Client: The target is an HTH arsR-type domain-containing protein from the Parcubacteria group: MRFDSPEADLIFTALGNKTRRRILQRLSQKPARSISELARAFGISNTAASNQIKILEQAELVIRSQRGKYNHVILAPERTLEILLAIASQFS

The starting antibody Fv, numbered sequentially along each chain, is: VH: QVQLRESGPGLVKPSQTLSLTCTVSGDSVNSIRHLWNWIRQRPGRGLEWIGYIYRLGEFWYNPSLRSRIAISLETAKNQLSLRLSSVSAADTAIYYCARMRLLRIGGTFSRLFDFWGQGTLVTVSS VL: DIQMTQSPSSLSASVGDRVTITCRASHNIESNLNWYQQKPGKAPKLLIYAANNLHSGVPSRFSGSGSRTDFTLTISSLQPEDFAAYYCQQYDSTPKTFGQGTRLEIK

Predicted starting complex, target first:
Amino acid sequence: MRFDSPEADLIFTALGNKTRRRILQRLSQKPARSISELARAFGISNTAASNQIKILEQAELVIRSQRGKYNHVILAPERTLEILLAIASQFS
Amino acid sequence: QVQLRESGPGLVKPSQTLSLTCTVSGDSVNSIRHLWNWIRQRPGRGLEWIGYIYRLGEFWYNPSLRSRIAISLETAKNQLSLRLSSVSAADTAIYYCARMRLLRIGGTFSRLFDFWGQGTLVTVSS
Amino acid sequence: DIQMTQSPSSLSASVGDRVTITCRASHNIESNLNWYQQKPGKAPKLLIYAANNLHSGVPSRFSGSGSRTDFTLTISSLQPEDFAAYYCQQYDSTPKTFGQGTRLEIK
């Protein structure tokens, strides 16, 4: 990821909302089994949660992955690790 | 030094679940810097990425297999596992576990499989 | 999925020969390509990452070039230990995909 790219613009736009950052922080603890689980956890409608997840998916900050009967919402590990390493390299 | 070693049954009957374990030494499956992968090699077919898992259970599976795959971590034993359900002869392969690392190259990062297990042959046969 | 096509499928060569193996991606993958060597009965071993960077401990007779869709692995002077299968692998997108392999045999 390059900081001056359209890709970075999507990432920083997605991160520019408090609710989306709280969702990411919650997902860093463990995957959610469904959007409904996140909606209940944050006290918002399923539609509102779905809209927030779509924005995070567009930035590739979360992925949806089926396991068993649930389509999980998961923090995207490659993207999040890449962002961590990119930021760390700026201060070394 | 980092080592990975696959283990599990070498023979599985059709329609059953294939179950493999990868034991890691010299590194932690809970590492923040590495992703843990399963890759297989079918006879005459080359290499196929199955999926990966990351330290807190974050997983991504190859769409071609996603309905049949479950990858898990057992952090206490420093292990990852693969379960592949409803197997057929087409699932006969050498199964590898592999570590994926992100390595900085200029302004971006590469992704590379830097350590592999020796592989374990699983045959699906009546 | 990004399809990776290697050429040739197999190749016979003599010690000391210059060998070239090519890999073509179905989509632009920039330089997001690795090369692996696999000897019989062994796991693959990383040779080159990000199209043209030698992995630690890999002899300088190996080199990689190319970008976008067309990539090349070159062995400048073939040694007895270089007879193996070679695979390219893209990491531009998931699923990660490999070429079908090139088997390099002694003439």

Consultant: All structures and binding outcomes here come from computation, not measurement.

Client: What does VL p.Lys96Asn do?

Consultant: The modelled interaction gets much weaker. VL Lys96, in CDR-L3, forms a salt bridge with target Glu78, and the mutant has no reliable docking position. Neutral, shorter Asn cannot replace that charge pairing, which probably anchors the complex.

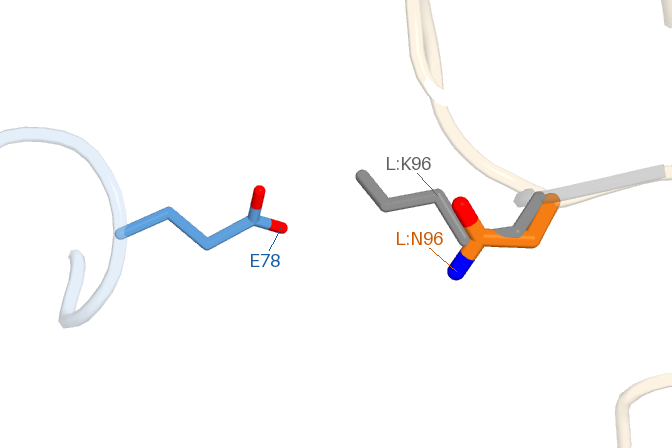
VL p.Lys96Asn is overlaid on the starting pose by target Glu78, with the old side chain gray, the new orange and the target blue. These views use one predicted model apiece and draw its polar contacts as dashes; the discussion ignores those that don't recur across predictions.

Client: What about VH p.Ile32Met, p.Trp60Val and p.Thr108Val together?

Consultant: The predicted interaction strengthens, making this the running best. In CDR-H1, VH Ile32 only grazes target Leu81, whereas flexible Met reaches Leu84, a good hydrophobic match. In CDR-H2, VH Val60 keeps Trp's contact with target Ile63 and adds Pro77. VH 108 stays peripheral. No substitution can be credited alone.

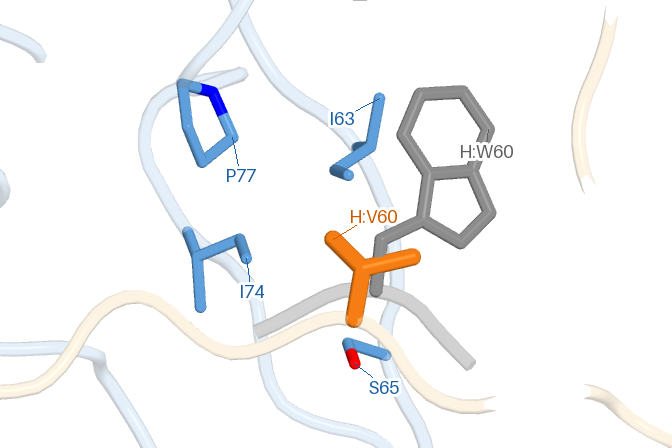
VH p.Trp60Val is shown with target Ile63, Ser65, Ile74 and Pro77.

Client: And VH p.Tyr61Asp with p.Phe109Arg?

Consultant: This pair greatly weakens the modelled interaction, leaving no trustworthy pose. In the running best, VH Tyr61 lies against target Arg67, and VH Phe109 of CDR-H3 covers target Glu82, Leu85 and Ala86. Both new charges look complementary, but may not make up for the lost aromatic surfaces.

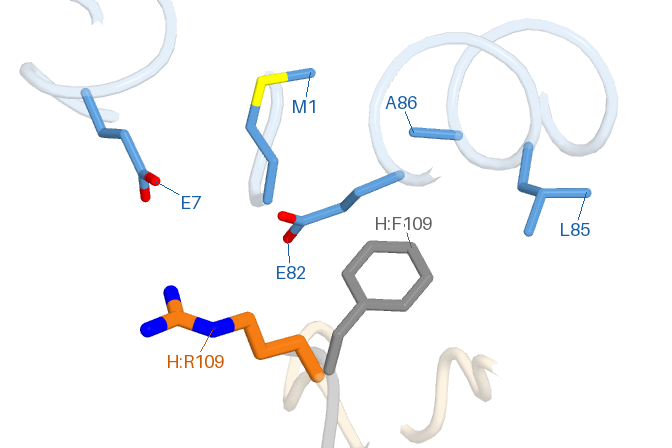
VH p.Phe109Arg is shown with target Glu7, Glu82, Leu85 and Ala86.

Client: How do VH p.Tyr54Trp and p.Arg111Lys fare?

Consultant: They give a stronger modelled interaction and are carried forward. VH Tyr54 rests on target Pro77, and the larger Trp ring also reaches Thr80 and Leu81, plausibly burying more helix surface. VH Lys111 preserves Arg's salt bridges to target Glu78 and Glu82 while nestling against Glu78.

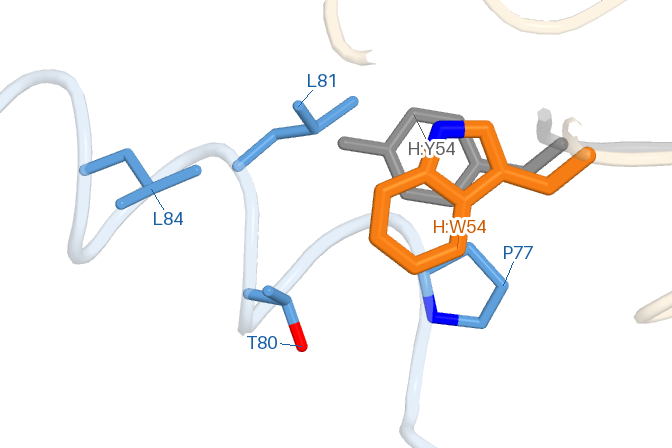
VH p.Tyr54Trp is shown with target Pro77, Thr80, Leu81 and Leu84.

Client: What follows from VH p.Leu102Val and p.Gly107Glu with VL p.Lys96Arg?

Consultant: The computed interaction gets stronger, so this becomes the running best. VH Val102 keeps Leu's hold on target Leu81 and Leu85, and VL Arg96 retains the bridge to target Glu78. VH Gly107 only brushes target Met1, while Glu makes a backbone-to-backbone hydrogen bond there and contacts Arg2. That may help, though the substitutions are not separated.

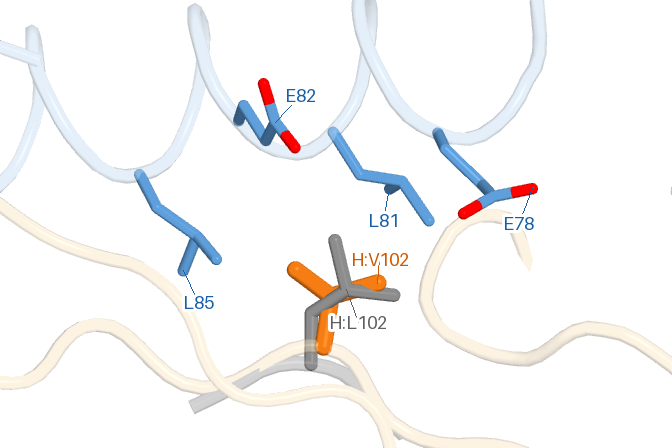
VH p.Leu102Val is shown with target Glu78, Leu81, Glu82 and Leu85.

Client: What about VH p.Leu56Val alone?

Consultant: It strengthens the modelled interaction and joins the running best. Both side chains sit against target Gln29, but with Val, neighbouring VH Arg55 settles against target Ser28. The compact side chain may let CDR-H2 fit this helix end better, although VH Leu35 loses target Leu81.

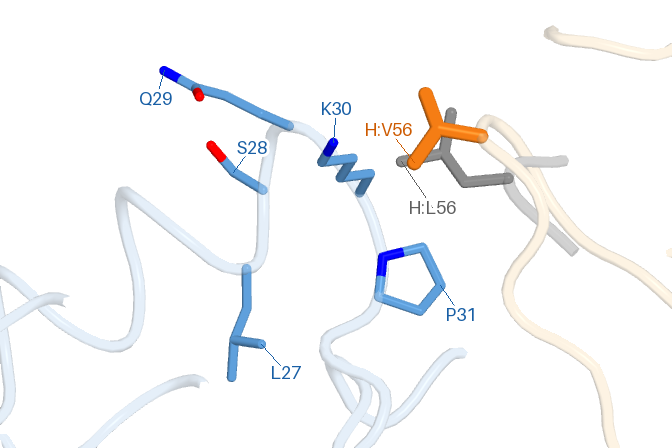
VH p.Leu56Val is shown with target Ser28, Gln29 and Lys30.

Client: And VH p.Arg33Ala, p.Leu35Ile and p.Glu58Ser?

Consultant: The predicted interaction is weaker, so none is kept. VH 33 stays marginal, and VH Ile35 adds target Leu81 to Leu's Pro77 contact. However, VH Ser58 only skims target Ile74, where Glu rests, and VH Arg55 loses its packing and hydrogen bond with target Ser28. Those losses may outweigh the gain.

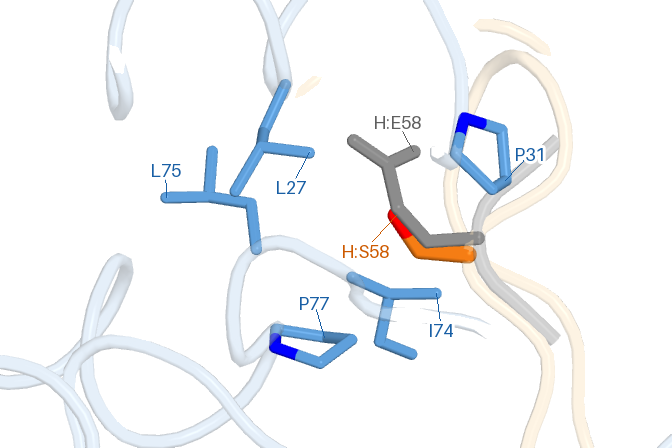
VH p.Glu58Ser is shown with target Ile74, Leu75 and Pro77.

Client: What does VH p.Val56Asn do?

Consultant: It makes the modelled interaction far weaker. Asn keeps Val's contact with target Gln29, meets Ser28 and hydrogen-bonds to the Leu27 backbone. Yet VH Met32, Leu35 and Arg55 lose their packing against target Leu84, Pro77 and Ser28, respectively. The new bond seems to come with a less favorable seating in this background.

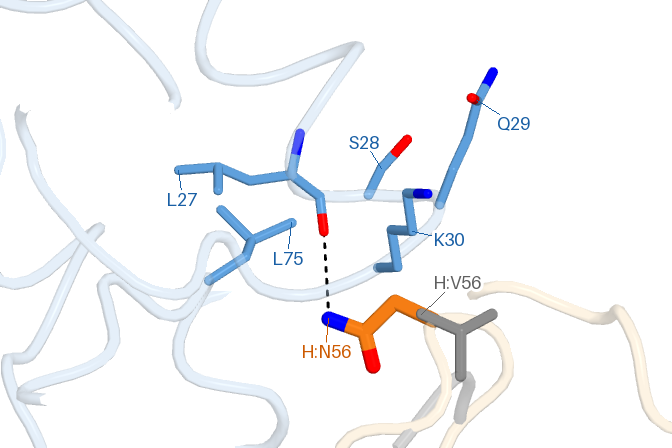
VH p.Val56Asn is shown with target Leu27, Ser28 and Gln29.

Client: Suppose VH p.Val56Asn comes with p.Glu58Ser and p.Leu103Val?

Consultant: The modelled interaction is essentially unchanged, and the running best stands. VH Asn56 trades Val's contact with target Gln29 for hydrogen bonds to the Leu27 and Ser28 backbones. VH Ser58 keeps target Ile74 and bonds to the Leu75 backbone. VH Val103 gives up a faint touch on target Leu85, and VH Arg55 releases target Ser28. Asn's cost apparently depends on its companions, perhaps Ser58.

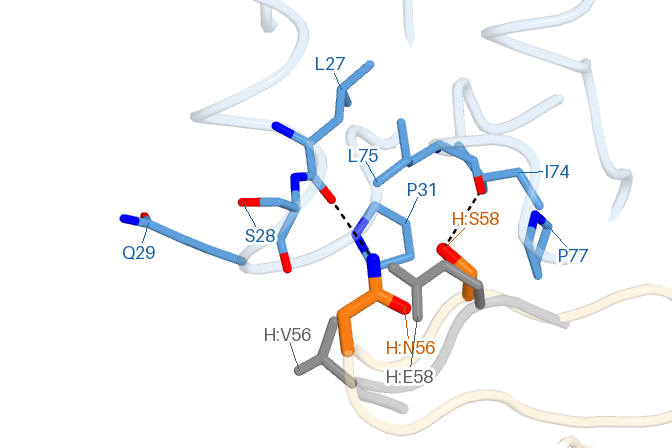
VH p.Val56Asn and p.Glu58Ser are shown with target Leu27, Ser28, Ile74 and Leu75.

Client: How about VH p.Gly57Ile?

Consultant: The computed interaction weakens sharply. VH Gly57 just brushes target Pro31, while Ile presses against Ser28, Gln29 and Lys30. VH Val56 loses target Gln29, and VH Phe59 loses its backbone hydrogen bond with target Ser65. The added bulk probably displaces the loop.

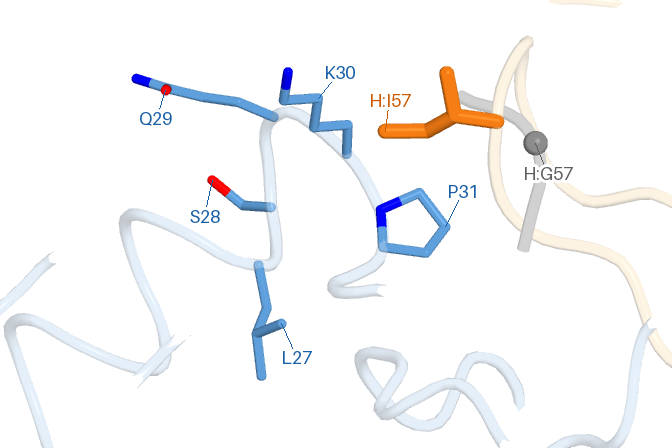
VH p.Gly57Ile is shown with target Ser28, Gln29, Lys30 and Pro31.

Client: And VH p.Leu35Arg, p.Tyr52Pro and p.Phe59Tyr?

Consultant: The predicted interaction is much weaker, with no dependable pose. In the running best, VH Leu35 and Tyr52 meet target Pro77, VH Tyr52 hydrogen-bonds to target Glu78, and VH Phe59 lies across target Ser65, Arg67 and His72. Putting a charge at a nonpolar contact and removing Tyr52's ring and hydroxyl are plausible causes, though neither is isolated.

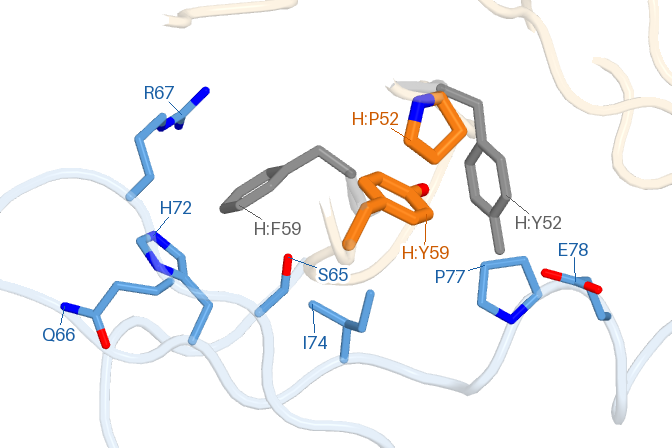
VH p.Phe59Tyr and p.Tyr52Pro are overlaid on the earlier pose by target Arg67, His72, Pro77 and Glu78.

Client: What happens with VH p.Gly57Pro, p.Val60Ile and p.Leu103Phe?

Consultant: A large weakening of the modelled interaction follows. VH Pro57 moves against target Gln29 and Lys30, VH Ile60 meets target Ile63 and Pro77 more closely than Val, and VH 103 stays marginal. Meanwhile VH Met32 and Leu35 lose target Leu84 and Pro77. As with Ile57, replacing Gly may unseat the loop.

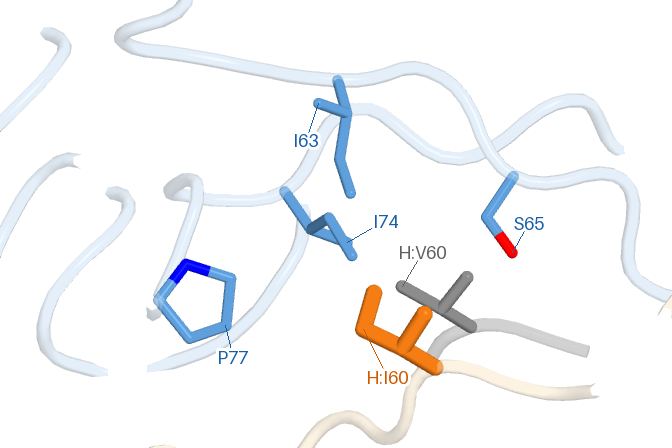
VH p.Val60Ile is shown with target Ile63, Ile74 and Pro77.

Client: What about VH p.Phe59Met, p.Tyr61Phe and p.Phe109Arg?

Consultant: Together they weaken the predicted interaction. VH Met59 keeps the backbone bond to target Ser65 but loses His72, and VH Phe61 lacks Tyr's hydrogen bond to target Arg67. VH Arg109 bridges to target Glu7 and Glu82, but leaves Leu85 and approaches the like-charged Arg79. The new bridges seem not to repay these costs.

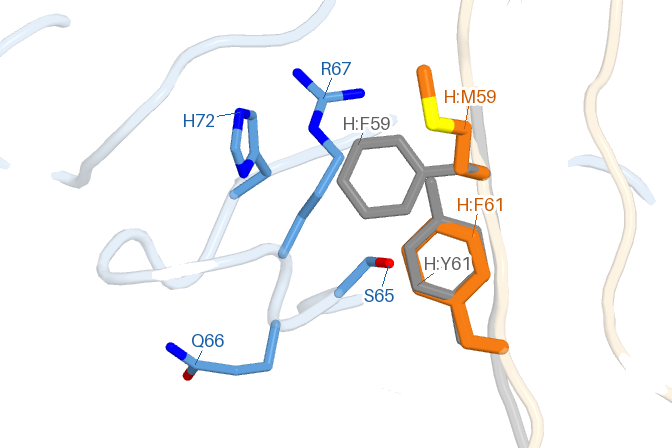
VH p.Phe59Met and p.Tyr61Phe are shown with target Ser65, Arg67 and His72.

Client: And VH p.Met32Ile, p.Val56Thr and p.Arg104Lys?

Consultant: The modelled interaction gets far weaker. VH Ile32 gives up target Leu84, and VH Thr56 shifts from target Gln29 to Ser28. VH Lys104 keeps target Leu85 and Ser89 and adds Ala86, but lacks Arg's hydrogen bond to Ser89. Each substitution looks conservative, yet their small losses may add up.

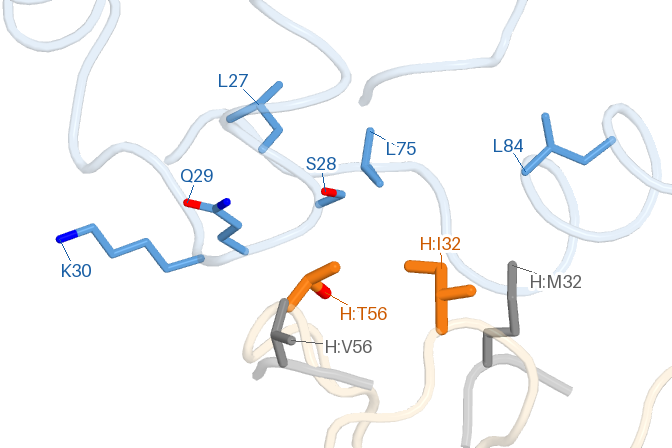
VH p.Val56Thr and p.Met32Ile are shown with target Ser28, Gln29 and Leu84.

Client: How do VH p.Arg33Trp, p.Arg55Pro and p.Val56Met fare?

Consultant: They weaken the computed interaction greatly. Unlike the peripheral Arg, VH Trp33 covers target Leu81, Leu84 and Leu85, but VH Met32 loses Leu84. VH Pro55 cannot supply Arg's hydrogen bond to the target Ser28 backbone, and VH Met56 only skims target Gln29. Extra helix coverage apparently does not offset the loosened CDR-H2.

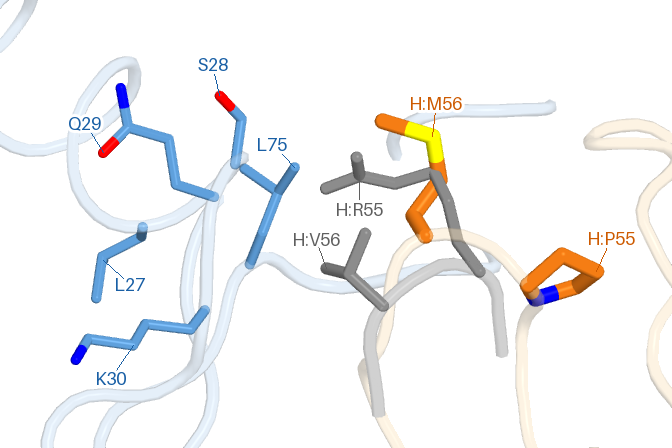
VH p.Val56Met and p.Arg55Pro are shown with target Ser28, Gln29 and Lys30.

Client: Which design comes out best overall?

Consultant: The one combining VH p.Ile32Met, p.Tyr54Trp, p.Leu56Val, p.Trp60Val, p.Leu102Val, p.Gly107Glu, p.Thr108Val and p.Arg111Lys with VL p.Lys96Arg. Its modelled interaction is far stronger than the starting design's, and its interface is confidently predicted.

Its sequence is: VH: QVQLRESGPGLVKPSQTLSLTCTVSGDSVNSMRHLWNWIRQRPGRGLEWIGYIWRVGEFVYNPSLRSRIAISLETAKNQLSLRLSSVSAADTAIYYCARMRVLRIGEVFSKLFDFWGQGTLVTVSS VL: DIQMTQSPSSLSASVGDRVTITCRASHNIESNLNWYQQKPGKAPKLLIYAANNLHSGVPSRFSGSGSRTDFTLTISSLQPEDFAAYYCQQYDSTPRTFGQGTRLEIK

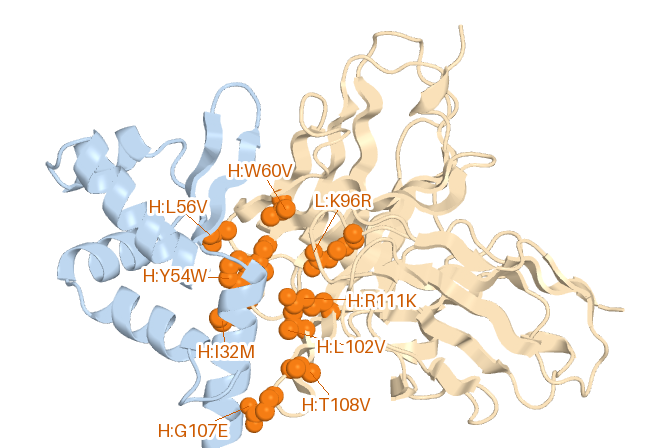
The final complex is shown with the target pale blue, the binder pale orange and the changed side chains as orange spheres.

Client: So what does this target want from a binder?

Consultant: The predictions favor positive side chains at VL 96 and VH 111, facing target Glu78 and Glu82, with VH Tyr52 hydrogen-bonding to Glu78. The helix face bearing target Pro77, Leu81, Leu84 and Leu85 suits nonpolar partners: VH Met32, Leu35, Trp54, Val102 and Phe109. VH Arg104 meets target Ser89, and aromatic VH Phe59 and Tyr61 suit the strand around target Arg67. By target Ser28 and Gln29, the models prefer VH Arg55, a compact Val56 and Gly57.

They disfavor removing the charge at VL 96, adding bulk at VH 57, or placing Asn alone at VH 56. Mutants with Arg at VH 109 also fare worse, though that substitution, like most here, appears only in combination. Above all, the predictions discourage gaining new contacts at the expense of established ones.